User: A helical arginine on the target, a DNA-binding Xre family transcriptional regulator from Pseudonocardiaceae, reaches to the backbone of this antibody Fv's light chain. What surrounds it?

Target: MQIEWRLRKVMASRDIWSATELRELLMQRVGFEISLQSVSDLVKKQPVQVKMATLQALCTTLQCTPNELFGIDTPRDVSLVEPDDAKSRDET

Starting Fv: VH: EVKLQESGGGLVQPGGSLKLSCATSGFTFSDYAMYWVRQTPEKRLEWVAYINKGGSNTYYPDTVKGRFTISRDNAKNTLYLQMSRLKSEDTAMYYCARSDFLRGLDYWGQGTTVTVSS VL: DIVLTQSPSSLSASLGDTITITCHASQNVSRFLSWYQQKPGNIPKLLIYKASNLLTGVPSRFSGSGSGTGFTLTISSLQPEDIATYYCQQNITFPSTFGGGTKLEIK

Structure prediction before any mutation:
């Protein structure tokens, strides 16, 4: 029942395999200035917090939605269900 | 087998409009971003529209921004390009192409010709 | 916009030669550069991505190198089927831009 940070998964599906590559794309596609250490931390660790500006820069750079960057368990009693990015709403 | 097939090209006068279609099969269309790329009579390749896999993000070069609109129907596996206020410099072979993100455009259609002349 | 300048614009070579084609980017594109082959009368075909990675099925006589602003496509042991126009493309920014092309002919 924890939020999962899926940045490495999104990067891998786009043939991005290093923090250096991601940092270069962030700078070049959206002009987002960030240190290599900060990008490396985002790639290698579960962050305690993510600024909305950083989240927006990641989504624009990687051409992904916020839902692709987060995994969550869907509690039975919530009014909104967020499925995994690889599956339709109908489970087989 | 991956297939892309463009249609809707033709002869049109300056200022006119045209809508191109690209029917796709042989892959999960909704998993891929798509491009429209044109090849001019001088054989130059020019990217003219991009759309992400969900259709929420589109990009255009300044040469066509405001005149061209890319869209997709993931239920019908079809990509579109609406072209308006066409100019003679828009004369080209128009290709749809599948993006493999940083790898580039791995599958191209056969193209459809657009000719803008008075 | 990032301008890609290819050299030469055309090239004539003999079978068995090794030839090189260059692509110069007006700004740093890191390694995010692709090469395409377009044979006469055909559609473009992706050969190389991220400067040096060959797509499956591309003959090993094709190779790519470079990073930053300077890139090279090399074809060794030139074959008749290599007659084509070759294009580079940068994939780091939007808009994604192409080079002007290099037409390869065989004597």
């Amino acid at each position: 029942m924890q939020i999962e940070w899926r940045l490495r998964k999104v990067m891998a599906s786009r043939d991005i395999w290093s923090a250096t590559e991601l940092r270069e794309l962030l700078m070049q596609r959206v002009g987002f200035e960030i240190s290599l250490q900060s990008v490396s931390d985002l790639v290698k660790k579960q962050p305690v917090q993510v600024k909305m500006a950083t989240l927006q820069a990641l989504c624009t750079t990687l051409q992904c939605t916020p839902n692709e960057l987060f995994g969550i368990d869907t509690p039975r009693d919530v009014s909104l269900v967020e499925p995994d990015d690889a599956k339709s709403r109908d489970e087989t | 087998e991956v297939k892309l097939q463009e249609s809707g090209g033709g002869l049109v006068q300056p200022g006119g409009s045209l809508k191109l279609s690209c029917a796709t099969s042989g892959f999960t269309f909704s998993d891929y971003a798509m491009y429209w790329v044109r090849q001019t009579p001088e054989k130059r390749l020019e990217w003219v529209a991009y759309i992400n896999k969900g259709g929420s993000n589109t990009y255009y070069p300044d040469t066509v921004k405001g005149r061209f609109t890319i869209s997709r129907d993931n239920a019908k596996n079809t990509l579109y390009l609406q072209m308006s206020r066409l100019k003679s410099e828009d004369t080209a072979m128009y290709y749809c192409a599948r993006s493999d993100f940083l790898r580039g455009l791995d599958y191209w259609g056969q193209g459809t010709t657009v000719t803008v002349s008075s | 916009d990032i301008v890609l300048t290819q050299s030469p614009s055309s090239l004539s070579a003999s079978l068995g030669d090794t030839i090189t084609i260059t692509c110069h980017a007006s700004q740093n594109v890191s390694r995010f550069l692709s090469w395409y082959q377009q044979k006469p009368g055909n559609i473009p075909k992706l050969l190389i991505y991220k400067a040096s990675n060959l797509l499956t099925g591309v003959p090993s006589r094709f190779s790519g190198s470079g990073s930053g602003t300077g890139f090279t496509l090399t074809i060794s042991s030139l074959q008749p089927e290599d007659i084509a126009t070759y294009y580079c493309q940068q994939n780091i920014t939007f808009p994604s831009t192409f080079g002007g092309g290099t037409k390869l002919e065989i004597k």

Reply: That is target R29, numbering sequentially along each chain rather than by an antibody scheme. It hydrogen-bonds to the backbone of light-chain N91 and I92. The target site also offers hydrophobic I16 and L25, acidic D15, E21 and E24, basic R14, and polar Q28 and Q63. All structures and binding effects here are inferred by computation, not observed.

User: Would heavy-chain A33E count as affinity-maturing?

Reply: Yes, predicted affinity improves, and this variant becomes the reference, the design that substitutions build on and are compared with. The alanine has no steady contact, while the glutamate grazes target Q63. Heavy-chain N52 gains a hydrogen bond to that glutamine, although heavy-chain K53 loses its salt bridge to target E68. The benefit may be indirect.

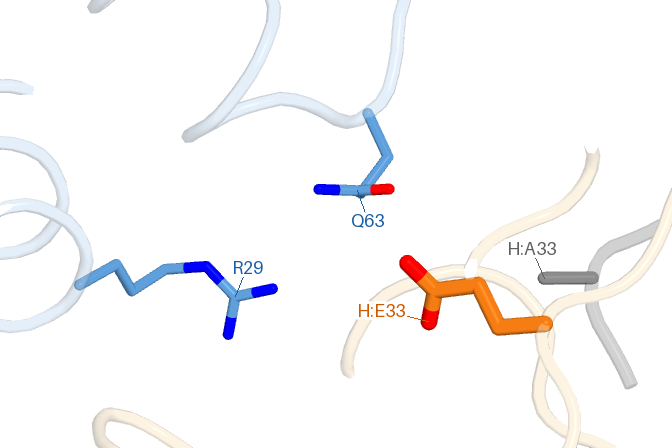
Heavy-chain A33E near target R29 and Q63, with the old side chain gray, the new one orange and target residues blue. The close-ups each come from a single predicted structure, whose polar contacts are dashed; a bond that most other predictions lack is treated as absent in the text.

User: Should light-chain F32Q with I92W be avoided?

Reply: Yes, predicted binding drops sharply. In the reference, the phenylalanine rests on target L25 and the isoleucine on target E24 and Q28. The variant has no reliable pose, so lost hydrophobic contact and crowding by tryptophan are only possibilities.

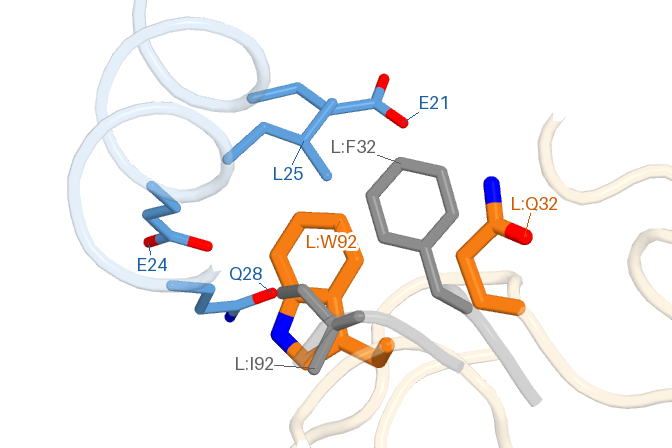
Light-chain F32Q and I92W with target E21, E24, L25 and Q28.

User: Give me a call on heavy-chain N57T with light-chain S30K: keep, cut, or indifferent?

Reply: Cut; modelled binding is far worse. The asparagine only brushes target T60 and Q63, and the serine target E21. Such faint contacts do not explain why the variant cannot be placed with confidence.

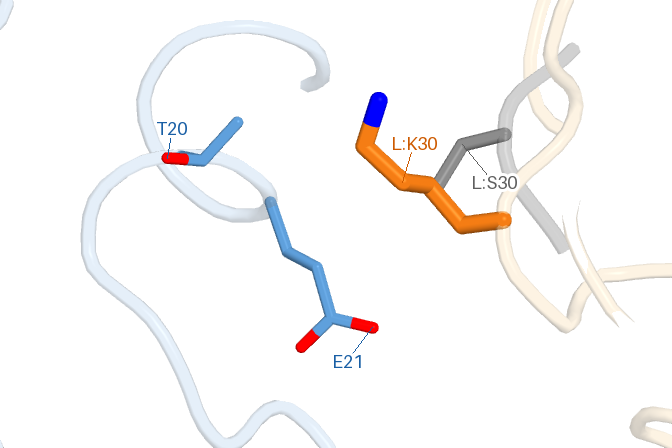
Light-chain S30K beside target T20 and E21.

User: Is light-chain N91T with P95S favourable for binding?

Reply: Yes, the prediction is favourable, and both join the reference. Light-chain position 91 keeps its backbone hydrogen bond to target R29, and position 95 still has no steady contact. Heavy-chain F101 and light-chain F94 now lie against that arginine, suggesting that the loops settle differently. Neither substitution can be credited alone.

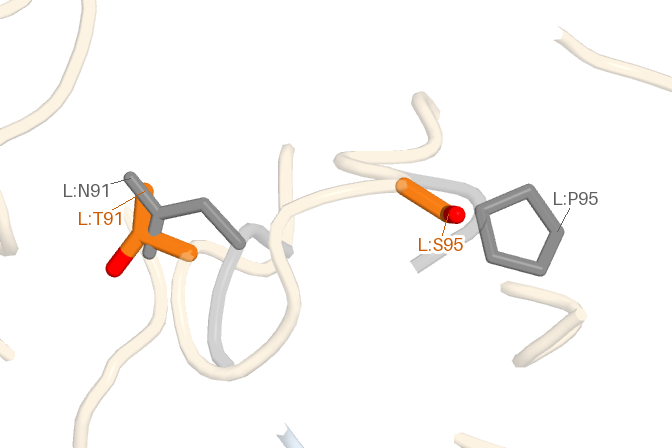
Light-chain N91T and P95S, with no target residue close enough to draw.

User: What's the verdict on heavy-chain F101L with light-chain F32Y?

Reply: Unfavourable, with weaker predicted binding. Heavy-chain F101 spans target R14, R29, L62 and Q63, whereas leucine retains only R14. The tyrosine keeps contact with target L25 and hydrogen-bonds to E21. That bond may not repay the lost packing, though the two effects are not separated.

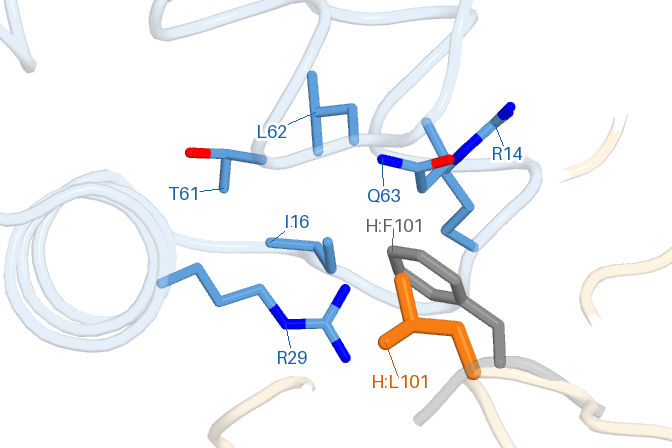
Heavy-chain F101L among target R14, I16, R29, T61, L62 and Q63.

User: Would heavy-chain R103V mature affinity?

Reply: No, computed affinity stays about flat, and the reference stands. The arginine only skims target D15, and valine makes no steady contact. Salt bridges reshuffle, perhaps evening out: light-chain K50 switches from target E21 to D15, while light-chain R31 picks up target E21.

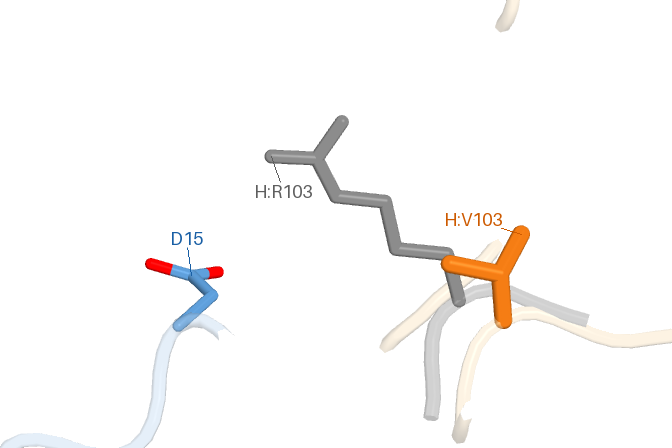
Heavy-chain R103V beside target D15.

User: Should light-chain S30H be avoided?

Reply: Yes, binding is expected to drop. Serine grazes target E24, and the larger histidine manages only glancing contact with target T20 and E24. Light-chain I92 also loses target L25, so the ring may disturb neighbouring packing.

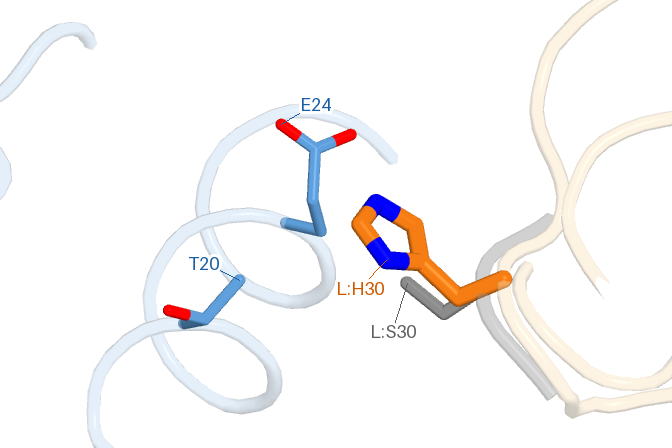
Light-chain S30H near target T20 and E24.

User: Keep, cut, or indifferent on heavy-chain E33L with light-chain N28S?

Reply: Cut; predicted binding worsens. Leucine still lies against target Q63 but lacks glutamate's polar tip. Serine gives up the asparagine's packing against target E24 and its backbone hydrogen bond to target Q28. Either change could matter.

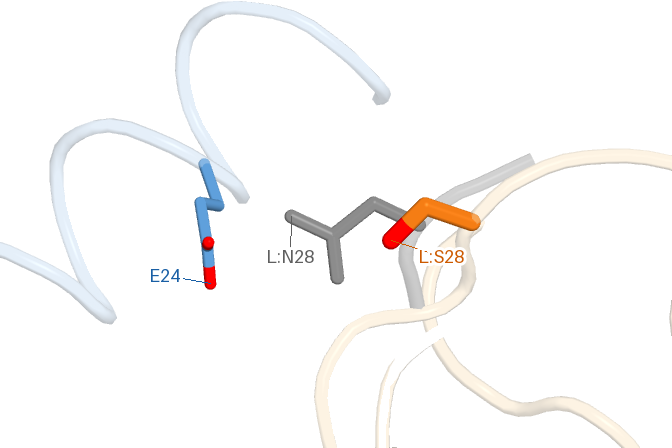
Light-chain N28S beside target E24.

User: Is light-chain F32L a favourable change?

Reply: No, it is modelled as unfavourable. Phenylalanine covers target E21 and L25, while leucine reaches only L25. As a lone substitution, it suggests that hydrophobicity is not enough here and that the broad ring covers this helix better.

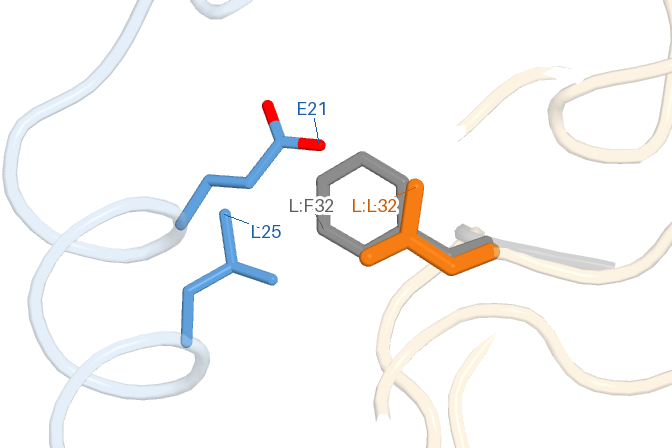
Light-chain F32L with target E21 and L25.

User: What's the verdict on heavy-chain N57G with light-chain N28S?

Reply: Neutral. Predicted binding is about unchanged, so neither is adopted. Glycine drops faint contacts with target T60 and Q63. Serine loosens contact with target E24 and Q28, but light-chain S30 and Q27 gain hydrogen bonds to them, possibly compensating. This hints that heavy-chain E33L is the costlier half of the earlier pair.

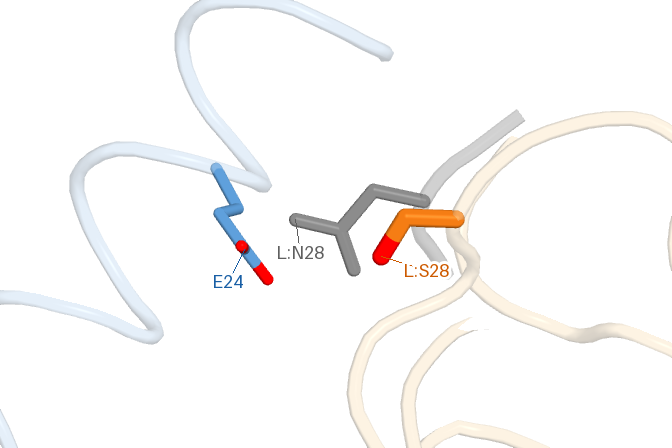
Light-chain N28S near target E24.

User: Would heavy-chain E33S with K53T be considered affinity-maturing?

Reply: No, the pair erodes predicted affinity. Threonine removes a positive charge close to target R14, which should help in principle. However, serine scarcely reaches target Q63, where glutamate packs, and light-chain I92 slips off target L25. Those losses may outweigh any relief from repulsion.

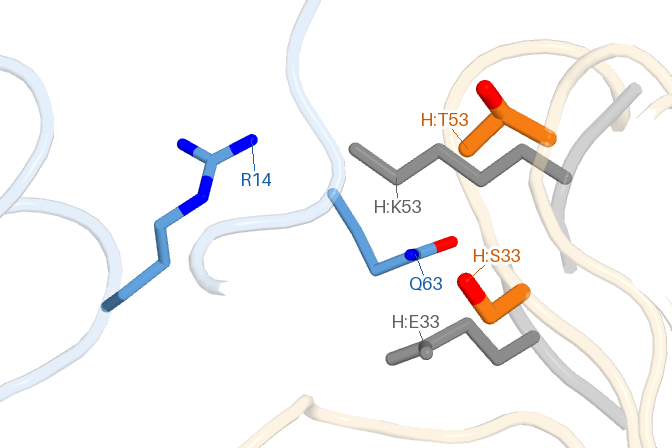
Heavy-chain E33S and K53T with target R14 and Q63.

User: Should heavy-chain N52Q with light-chain T93Y be avoided?

Reply: Yes, computed binding falls steeply. In the reference, the asparagine hydrogen-bonds to target Q63 and the threonine sits against target Q28. Both replacements are larger and might not fit, but no dependable pose emerges to show this.

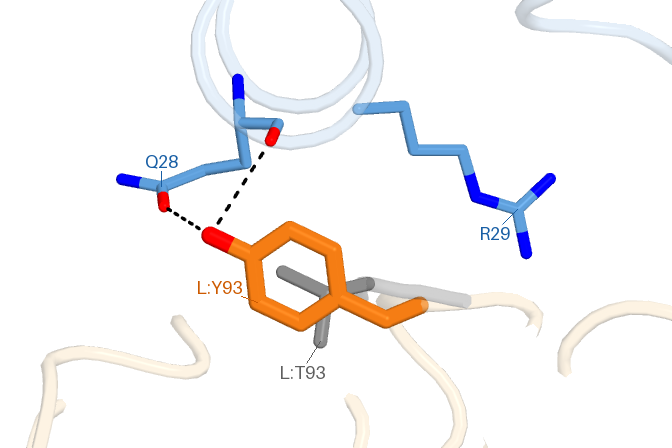
Light-chain T93Y beside target Q28 and R29.

User: Your call on heavy-chain F101E with light-chain I92S: keep, cut, or indifferent?

Reply: Cut; predicted binding is much worse, and the binding geometry is uncertain. The phenylalanine packs between target R14, R29, L62 and Q63, and the isoleucine along target E24, L25 and Q28. Glutamate and serine probably remove too much nonpolar surface, even with arginines nearby to welcome an acid.

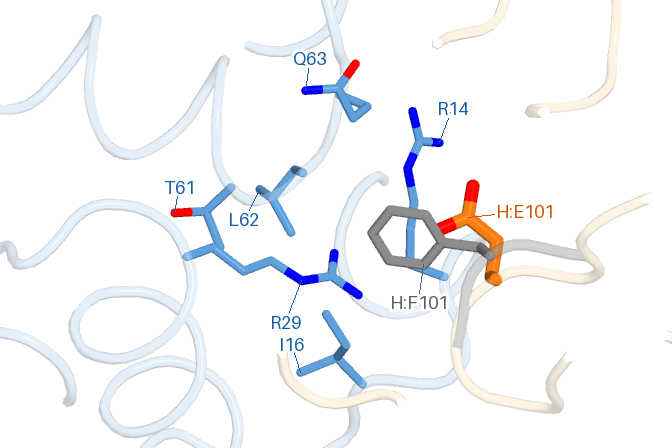
Heavy-chain F101E among target R14, I16, R29, T61, L62 and Q63.

User: Could you say whether heavy-chain F101Y with light-chain I92Y is favourable?

Reply: It is predicted to be strongly unfavourable. The same two packing positions now receive an extra hydroxyl and a bulky ring, respectively. Burying a polar group or crowding the helix could be costly, but without a trustworthy pose neither can be blamed.

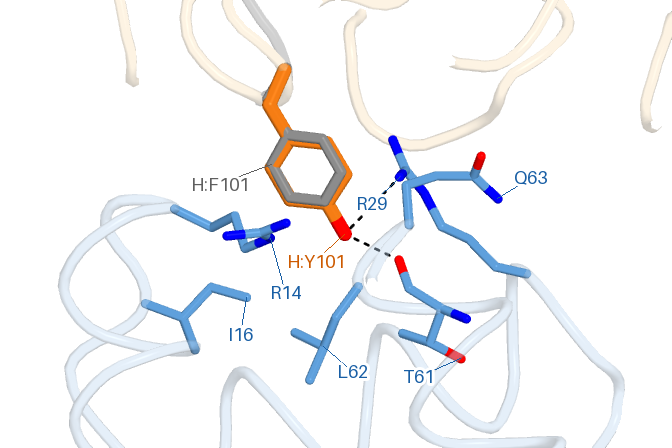
Heavy-chain F101Y with target R14, I16, R29, T61, L62 and Q63.

User: What's the verdict on light-chain I92Q with F94Q?

Reply: Unfavourable, with far weaker modelled binding and no convincing placement. The isoleucine lines target E24, L25 and Q28, and the phenylalanine covers target R29, T60 and Q63. Flexible, polar glutamines plausibly cannot reproduce that packing.

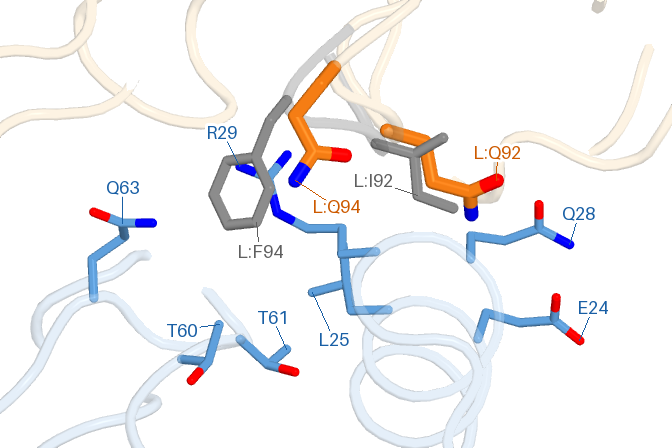
Light-chain I92Q and F94Q with target E24, L25, Q28, R29, T60, T61 and Q63.

User: Would heavy-chain N57Q with L102P mature affinity?

Reply: Yes, predicted affinity rises, and both enter the reference. The longer glutamine hydrogen-bonds to target Q63, which asparagine only brushes. Proline lies against target R14 and D15, leaving the leucine's former partners, target I16 and L25, to heavy-chain F101, which lets go of target L62 and Q63. Better reach, a stiffer loop, or both may be responsible.

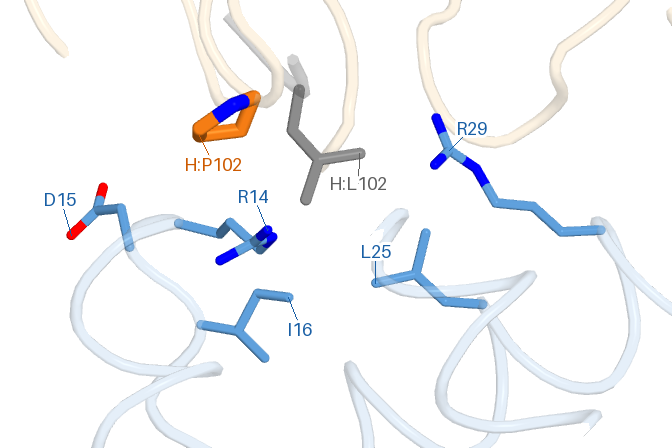
Heavy-chain L102P with target R14, D15, I16, L25 and R29.

User: Should heavy-chain Y50P be avoided?

Reply: Yes, predicted binding drops. Tyrosine has only a marginal contact with target Q63, and proline has no steady one. That small loss hardly explains the result; proline may distort the strand supporting CDR-H2.

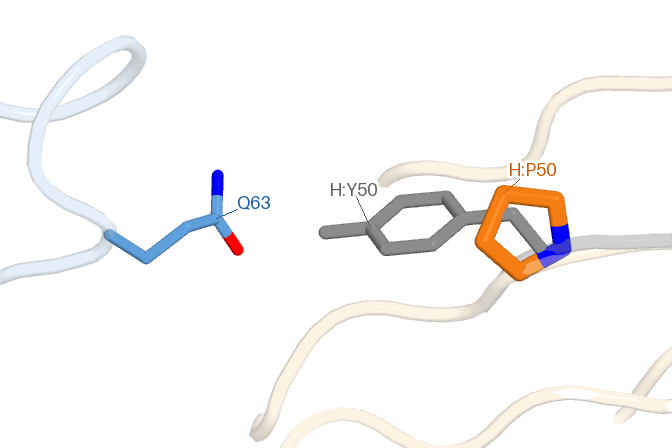
Heavy-chain Y50P near target Q63.

User: Which design comes out best overall?

Reply: The one carrying heavy-chain A33E, N57Q and L102P with light-chain N91T and P95S. It is predicted to bind far better than the start, with a confidently modelled interface.

Its sequence: VH: EVKLQESGGGLVQPGGSLKLSCATSGFTFSDYEMYWVRQTPEKRLEWVAYINKGGSQTYYPDTVKGRFTISRDNAKNTLYLQMSRLKSEDTAMYYCARSDFPRGLDYWGQGTTVTVSS VL: DIVLTQSPSSLSASLGDTITITCHASQNVSRFLSWYQQKPGNIPKLLIYKASNLLTGVPSRFSGSGSGTGFTLTISSLQPEDIATYYCQQTITFSSTFGGGTKLEIK

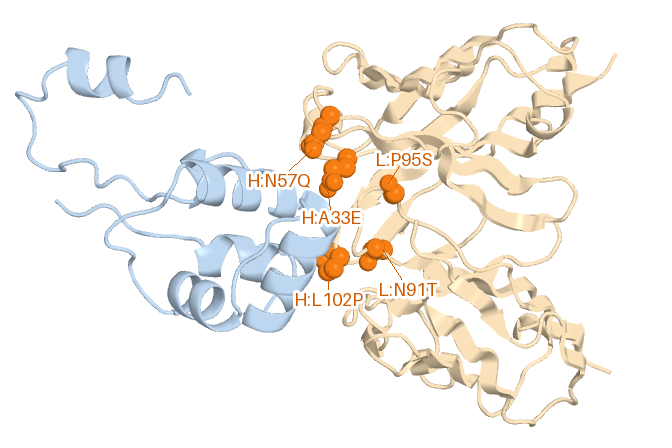
The whole final complex, with the target pale blue, the binder pale orange and side chains that differ from the start as orange spheres.

User: What does this target want from a binder?

Reply: The predictions favour a hydrophobic centre: heavy-chain F101 against target R14, I16, L25 and R29, light-chain F32 over target E21 and L25, light-chain I92 along target E24, L25 and Q28, and light-chain F94 on target R29, T60 and Q63. The backbone of light-chain T91 and I92 holds target R29.

Around that centre, they favour polar side chains long enough to reach target Q63, as heavy-chain E33 and Q57 do. Heavy-chain P102 fits beside target R14 and D15, and light-chain K50 supplies a positive charge for target E21.

They disfavour leucine at light-chain 32, histidine at light-chain 30 and proline at heavy-chain 50, each shown singly. Every variant replacing heavy-chain F101 or light-chain I92, T93 or F94 also fares worse, though always with a second substitution, so the predictions favour preserving those side chains without establishing each one's share.